The target is an HPr family phosphocarrier protein from a Planctomycetota bacterium. The site in question is a mostly helical patch of its surface, together with an adjoining stretch of loop, and the binder is a nanobody. Everything said here about structures and binding comes from computed predictions, with nothing measured.

Target sequence: MPVATGSDSLEMNNSNHIPTEPSLVRREVLVKNANGLHLLPCSLIARTVKEFDGTVKLFRGSQSANAKSIMDVIQLGAVCGTELVIEVEGHGASELMDRLEQLFADEFMTDR

Starting nanobody: EVQLVESGGGLVQAGGSLRLSCVASGIIDSDGLMAWYRQPPGNERDWVATIEGSKTKYADSVKGRFTVSRDNAKNTLYLQMNSLEPEDTATYYCWDYDEDIWGQGTLVTVSS

The predicted pose of the binder on its target:
């Protein structure tokens, strides 16, 4: 068996020694829908992250947006073909990231 | 139950002006996010303008020509359209984020 002793699992089981820092997950996504991140995709993102107890940010290069703010996300100007980085910090970050990746993959289920 | 009704569309010569109204029947958040979209004949619905509280944003194609505003005493969203161009020909829809509802639309035809 590899030397990977399940230390990740054991570290979780040894919670007394685990840092108290929140989970942070980052993923790259591609804007694939023809009209880009206009108001409706931005609203779907905001609805998806609305109840998440943590932070969700989208990055276009050095420009960042709070994903809970529709107006911030629109300001990114992300057209079709734009690569973004999603950053989710908080409890349940991995699960929320999976949902967000699916939104981009499904092209936000737009009216088209 | 909230409904949105657009009005003010019609036939206008290029360079002319129109003001569209969107009257909400029911309770809506007076500081909530509302928007105007338009659908050119045979094309996709395109974002035009957004208002949230005192903040406004515009599509590049209408900046400087269109103004979105709101009269909360009348539960009415407005779109002032100046310097109209034939490319502005479309059915114009208002949208409310909180209720996720659309109006039935009002047709604007700009002739050259």

Residues are numbered sequentially along each chain, not by an antibody scheme. Each mutant is compared with the parent, meaning the best design so far. At the outset that is the starting nanobody, which the model cannot place on the target with any confidence.

K57F/Y97D comes out behind the parent in the prediction. It trades a lysine in the binder's CDR2 for an aromatic ring, and an aromatic ring in CDR3 for a short acid. Neither design has a reliable pose, so contacts cannot explain the drop, and both mutations are discarded.

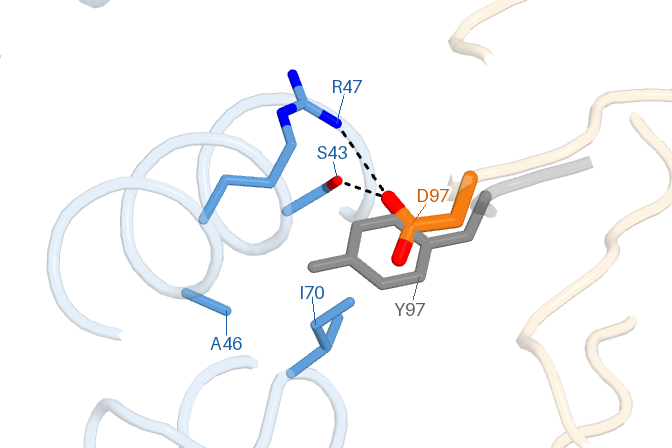
Y97D near target Ser43, Ala46, Arg47 and Ile70, with the old side chain in gray, the new one in orange and target residues in blue. Throughout, dashed lines are the polar contacts of just the one model drawn; only those that persist from model to model count as bonds in the text.

L33V, in CDR1, ranks lower than the parent. Valine keeps the position hydrophobic but is shorter and branches closer to the backbone. With the binding mode still unsettled, there is no telling whether the lost reach matters.

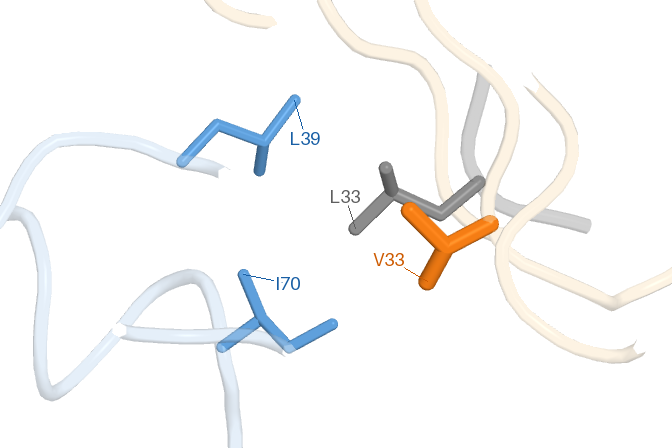
L33V with target Leu39 and Ile70.

Y97R/D100S is less likely to bind than the parent, by the model. Adding an arginine and removing an aspartate makes CDR3 more positive, but no dependable pose emerges to show how the target receives that charge.

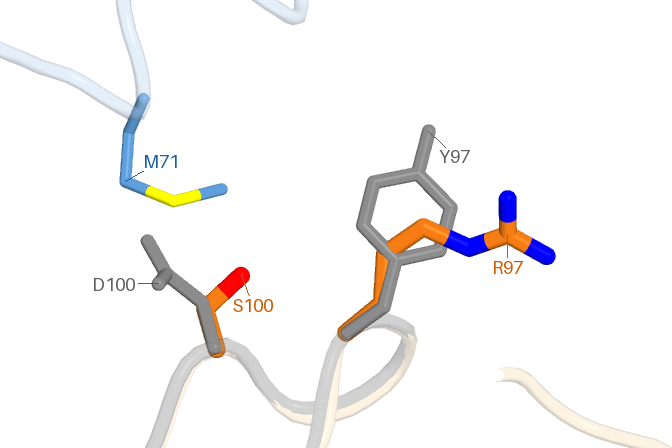
Y97R/D100S with target Met71, the old binder laid onto the new pose.

Y97F scores below the parent. The mutation removes only the hydroxyl from this CDR3 tyrosine. That hints that a polar tip is useful here, though there are no trustworthy contacts to support the idea.

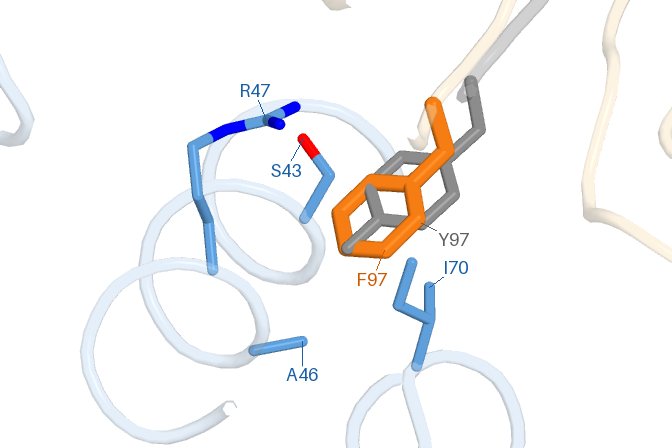
Y97F beside target Ser43, Ala46, Arg47 and Ile70.

K55R, in CDR2, comes out ahead in the prediction and becomes the parent. The binder now has a defined pose, in which its Arg55 lies against target Met71 and forms a salt bridge with target Asp72. Arginine keeps lysine's charge but offers longer reach and a flat group with several hydrogen-bond donors, which plausibly helps CDR2 settle here. Elsewhere in this pose, the binder's Leu33 and Trp95 meet hydrophobic target residues, while its Tyr97 and Asp100 engage target Arg47.

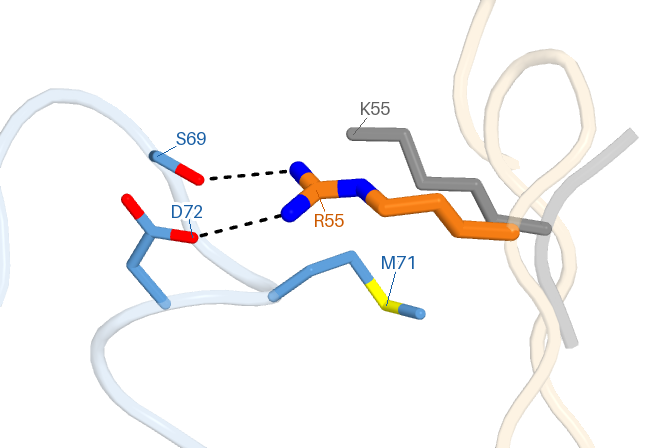
K55R with target Ser69, Met71 and Asp72.

R55N/Y97F ranks far lower than this parent, and the pose becomes uncertain again. Asparagine is short and neutral, so it cannot replace the binder's salt bridge to target Asp72. Phenylalanine keeps the ring that rested on target Ser43, Arg47 and Ile70, but lacks the hydroxyl that probably supplied a hydrogen bond to that arginine's backbone. Either loss could contribute.

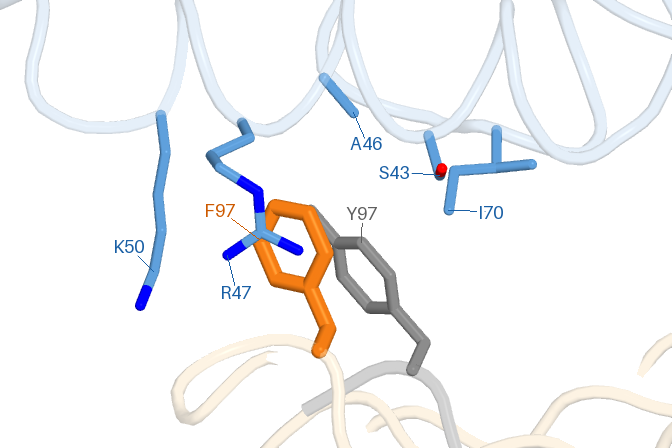
The Y97F mutation of R55N/Y97F, with target Ser43, Ala46, Arg47, Lys50 and Ile70.

E52Y/D100Y is much less likely to bind, by the model. In the parent, the binder's Glu52 in CDR2 leans on target Met71, and its Asp100 in CDR3 pairs with target Arg47. Two tyrosines add bulk and remove that salt bridge. The mutant has no reliable pose, and the two effects cannot be separated.

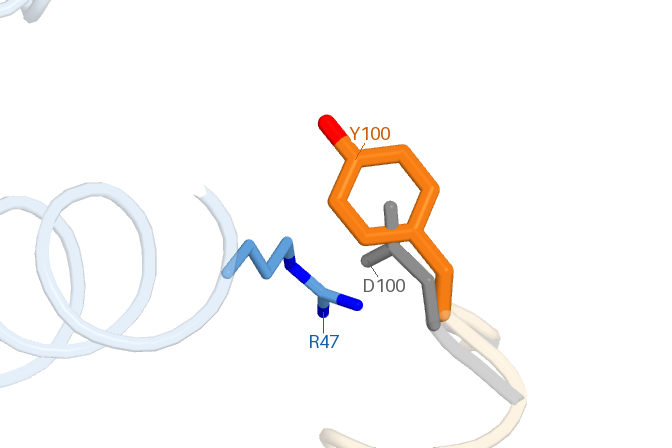
The D100Y mutation with target Arg47, the mutant laid onto the parent's pose.

W95F, in CDR3, scores far below the parent. The binder's Trp95 covers target Leu39, Leu40 and Ser43, whereas the phenylalanine version cannot be placed confidently. Since this is a single mutation, it suggests that an aromatic ring alone is not enough, and that the broader indole is needed to cover the leucines.

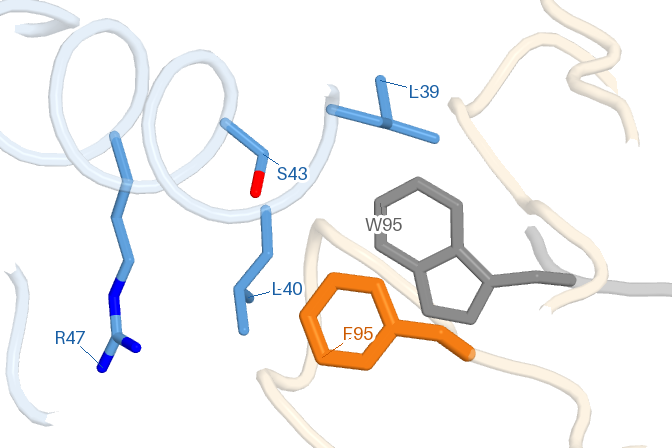
W95F with target Leu39, Leu40, Ser43 and Arg47.

With L33M/E52V, the mutant falls far behind in the prediction and loses its defined pose. The parent's Leu33 nestles among target Leu39, Ile70 and Met71, with its Glu52 also touching that methionine. A flexible methionine may fill the space less snugly than leucine, or valine may be too short to stand in for glutamate. Simply adding hydrophobic character does not pay here.

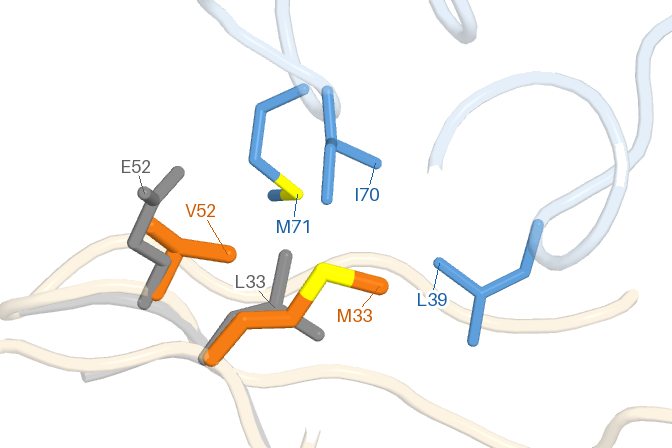
L33M/E52V with target Leu39, Ile70 and Met71, the mutant laid onto the parent's pose.

L33H/R55E ranks far lower, with no dependable pose. Histidine brings a polar ring to the greasy target cluster that the binder's Leu33 occupied, and glutamate puts a negative charge where its Arg55 paired with target Asp72. Both look chemically mismatched, although their shares of the drop are unknown.

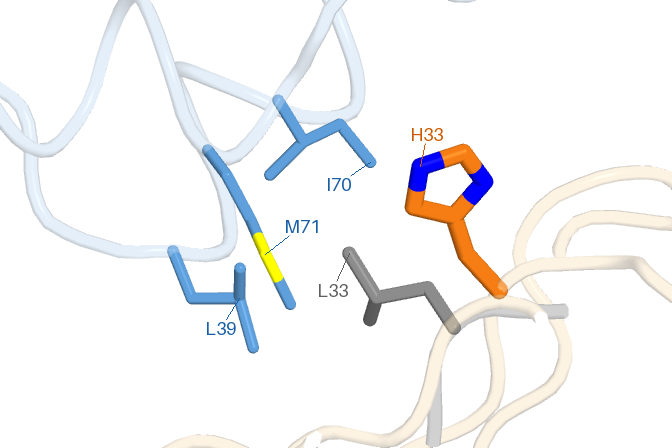
The L33H mutation with target Leu39, Ile70 and Met71.

K57E/D98E scores above the parent and is carried forward. In CDR2, the binder's Lys57 touched only target Ile74, while Glu57 lies along Met71, Ile74 and Gln75 and hydrogen-bonds to the glutamine. In CDR3, the binder's Asp98 only grazed target Arg47, and Glu98 makes no consistent contact. The binder's Asp100 also loses its packing and salt bridge with that arginine. The new contacts point to Glu57 as the useful mutation, but it is not tested alone.

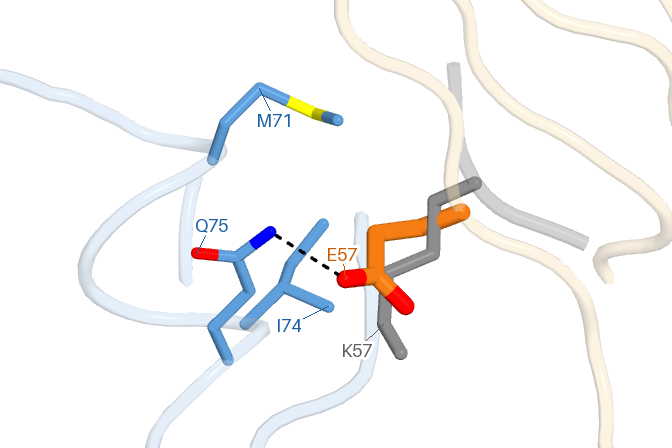
The K57E mutation with target Met71, Ile74 and Gln75.

Y97D/D100N is far less likely to bind than the new parent, by the model, and its pose is unresolved. The binder's Tyr97 was resting on target Ser43, Arg47 and Ile70, while its Asp100 hardly reached Arg47. An acid near an arginine sounds attractive, but aspartate may be too short to make up for the ring's packing. Asparagine also removes a negative charge from the same area.

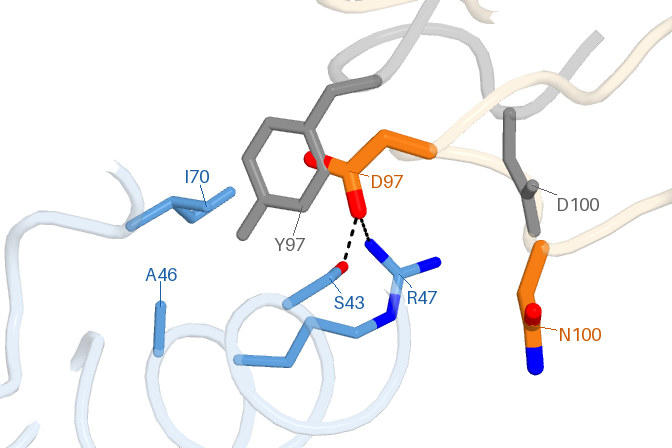
Y97D/D100N with target Ser43, Ala46, Arg47 and Ile70.

Y97E/D100W comes out far ahead in the prediction and takes over as the parent. The binder's Glu97 retains the tyrosine's contacts with target Ser43 and Ile70 and its backbone hydrogen bond to Arg47, then adds a hydrogen bond to Ser43 and a salt bridge with Arg47. Its Trp100 turns a marginal position into a broad contact across target Leu40, Ser43, Leu44 and Arg47. In the framework, the binder's Tyr37 gains a hydrogen bond to the backbone of target Leu39 and its Glu44 gains one to target Asn35, while its Trp95 slips off Leu39.

A reasonable reading is that glutamate has the reach that aspartate lacks, and that it takes over pairing with the arginine while tryptophan covers the leucines. That would also fit the poor showing of the D100Y mutant, which had no acid at 97. Still, neither mutation can be credited on its own.

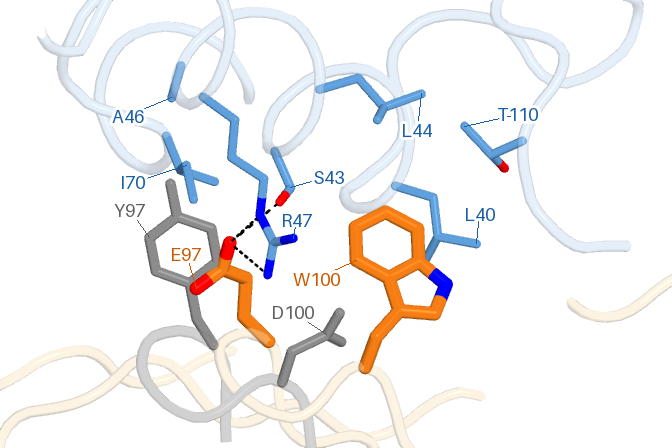
Y97E/D100W with target Leu40, Ser43, Leu44, Ala46, Arg47, Ile70 and Thr110.

T50R/R55T ranks far lower than this parent and cannot be placed reliably. The binder's Thr50, in CDR2, sits against target Leu39 and Met71, probably a poor place for a large charged side chain. At 55, threonine is too short to preserve the arginine's salt bridge with target Asp72 or the hydrogen bond it now makes to Gln75.

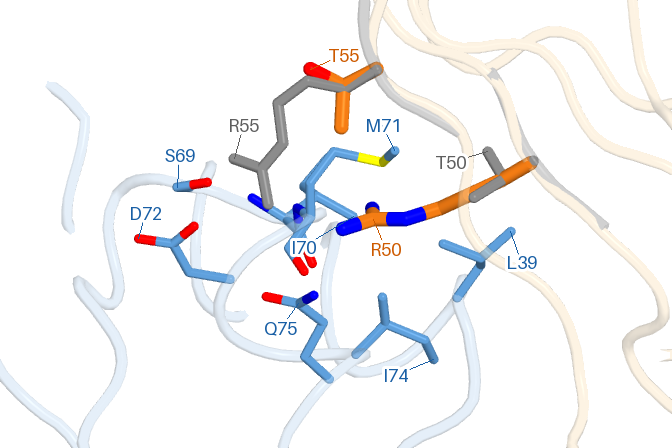
T50R/R55T with target Leu39, Ile70, Met71, Asp72 and Gln75, the mutant laid onto the parent's pose.

R55L/E57V scores far below the parent, again without a settled pose. Leucine and valine might seem suited to target Met71 and Ile74, but they cannot replace the two hydrogen bonds to Gln75 or the salt bridge with Asp72. This edge of the site appears to prefer long side chains with polar ends.

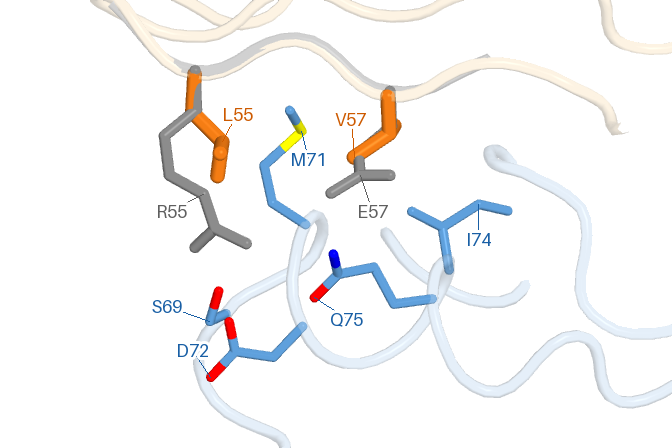
R55L/E57V with target Ser69, Met71, Asp72, Ile74 and Gln75, the mutant laid onto the parent's pose.

T50V/R55K is more likely to bind, by the model, and is kept. The binder's Val50 touches the same target residues as threonine, Leu39 and Met71, with a methyl replacing the hydroxyl, which should suit these nonpolar neighbors. Its Lys55 only brushes Met71 and gives up the bonds to Asp72 and Gln75. Meanwhile the binder's Trp47 gains contact with target His38, its Trp95 returns to Leu39, and its Leu33 leaves Leu39. Better hydrophobic packing may explain the gain, though valine is not tested alone. The salt bridge from position 55 is evidently dispensable in this background.

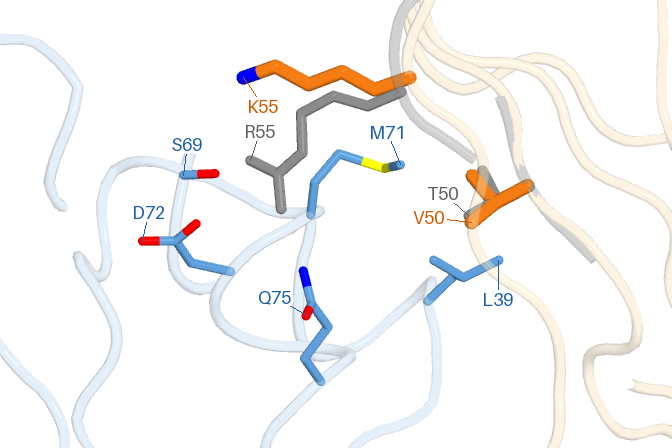
T50V/R55K with target Leu39, Ser69, Met71, Asp72 and Gln75.

That mutant is the best design overall, ranking far higher than the start and having a confidently predicted interface. It carries T50V/K57E/Y97E/D98E/D100W, with position 55 back at its original lysine.

Final nanobody: EVQLVESGGGLVQAGGSLRLSCVASGIIDSDGLMAWYRQPPGNERDWVAVIEGSKTEYADSVKGRFTVSRDNAKNTLYLQMNSLEPEDTATYYCWDEEEWIWGQGTLVTVSS

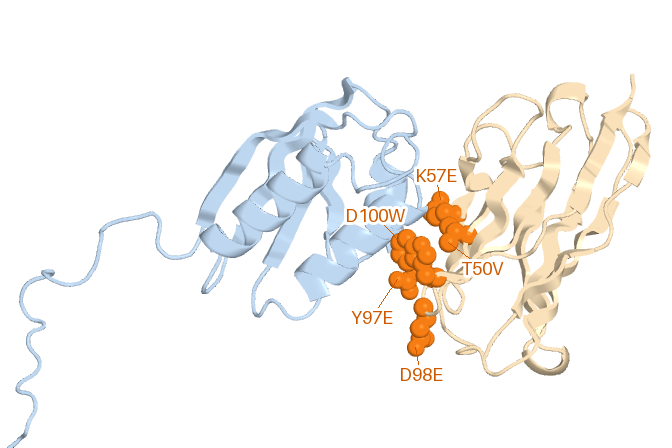
The final complex, with the target in pale blue, the binder in pale orange and side chains that differ from the start as orange spheres.

For this target, the predictions favor broad hydrophobic cover of Leu39, Leu40, Leu44, Ile70, Met71 and Ile74. On the binder, that means tryptophans at 95 and 100, leucine at 33 and a small nonpolar residue at 50, backed by framework Tyr37, Trp47 and Trp102. Around that core they favor polar groups with enough reach: binder Glu97 for target Ser43 and Arg47, Glu57 for Gln75, and Tyr37 and Glu44 for the loop residues His38 and Asn35. Binder Glu52 stays against target Met71, and Glu98 ends up hydrogen-bonding to Arg47 through its backbone. Position 55 does best with a long basic residue, even when it makes no salt bridge.

The clearest thing to avoid is shrinking the binder's Trp95. Mutants also fare poorly in the predictions when they replace Leu33 or Glu52, put arginine at 50, use a neutral or acidic residue at 55, make 57 hydrophobic, or place aspartate, phenylalanine or arginine at 97, though most of that evidence comes from paired mutations.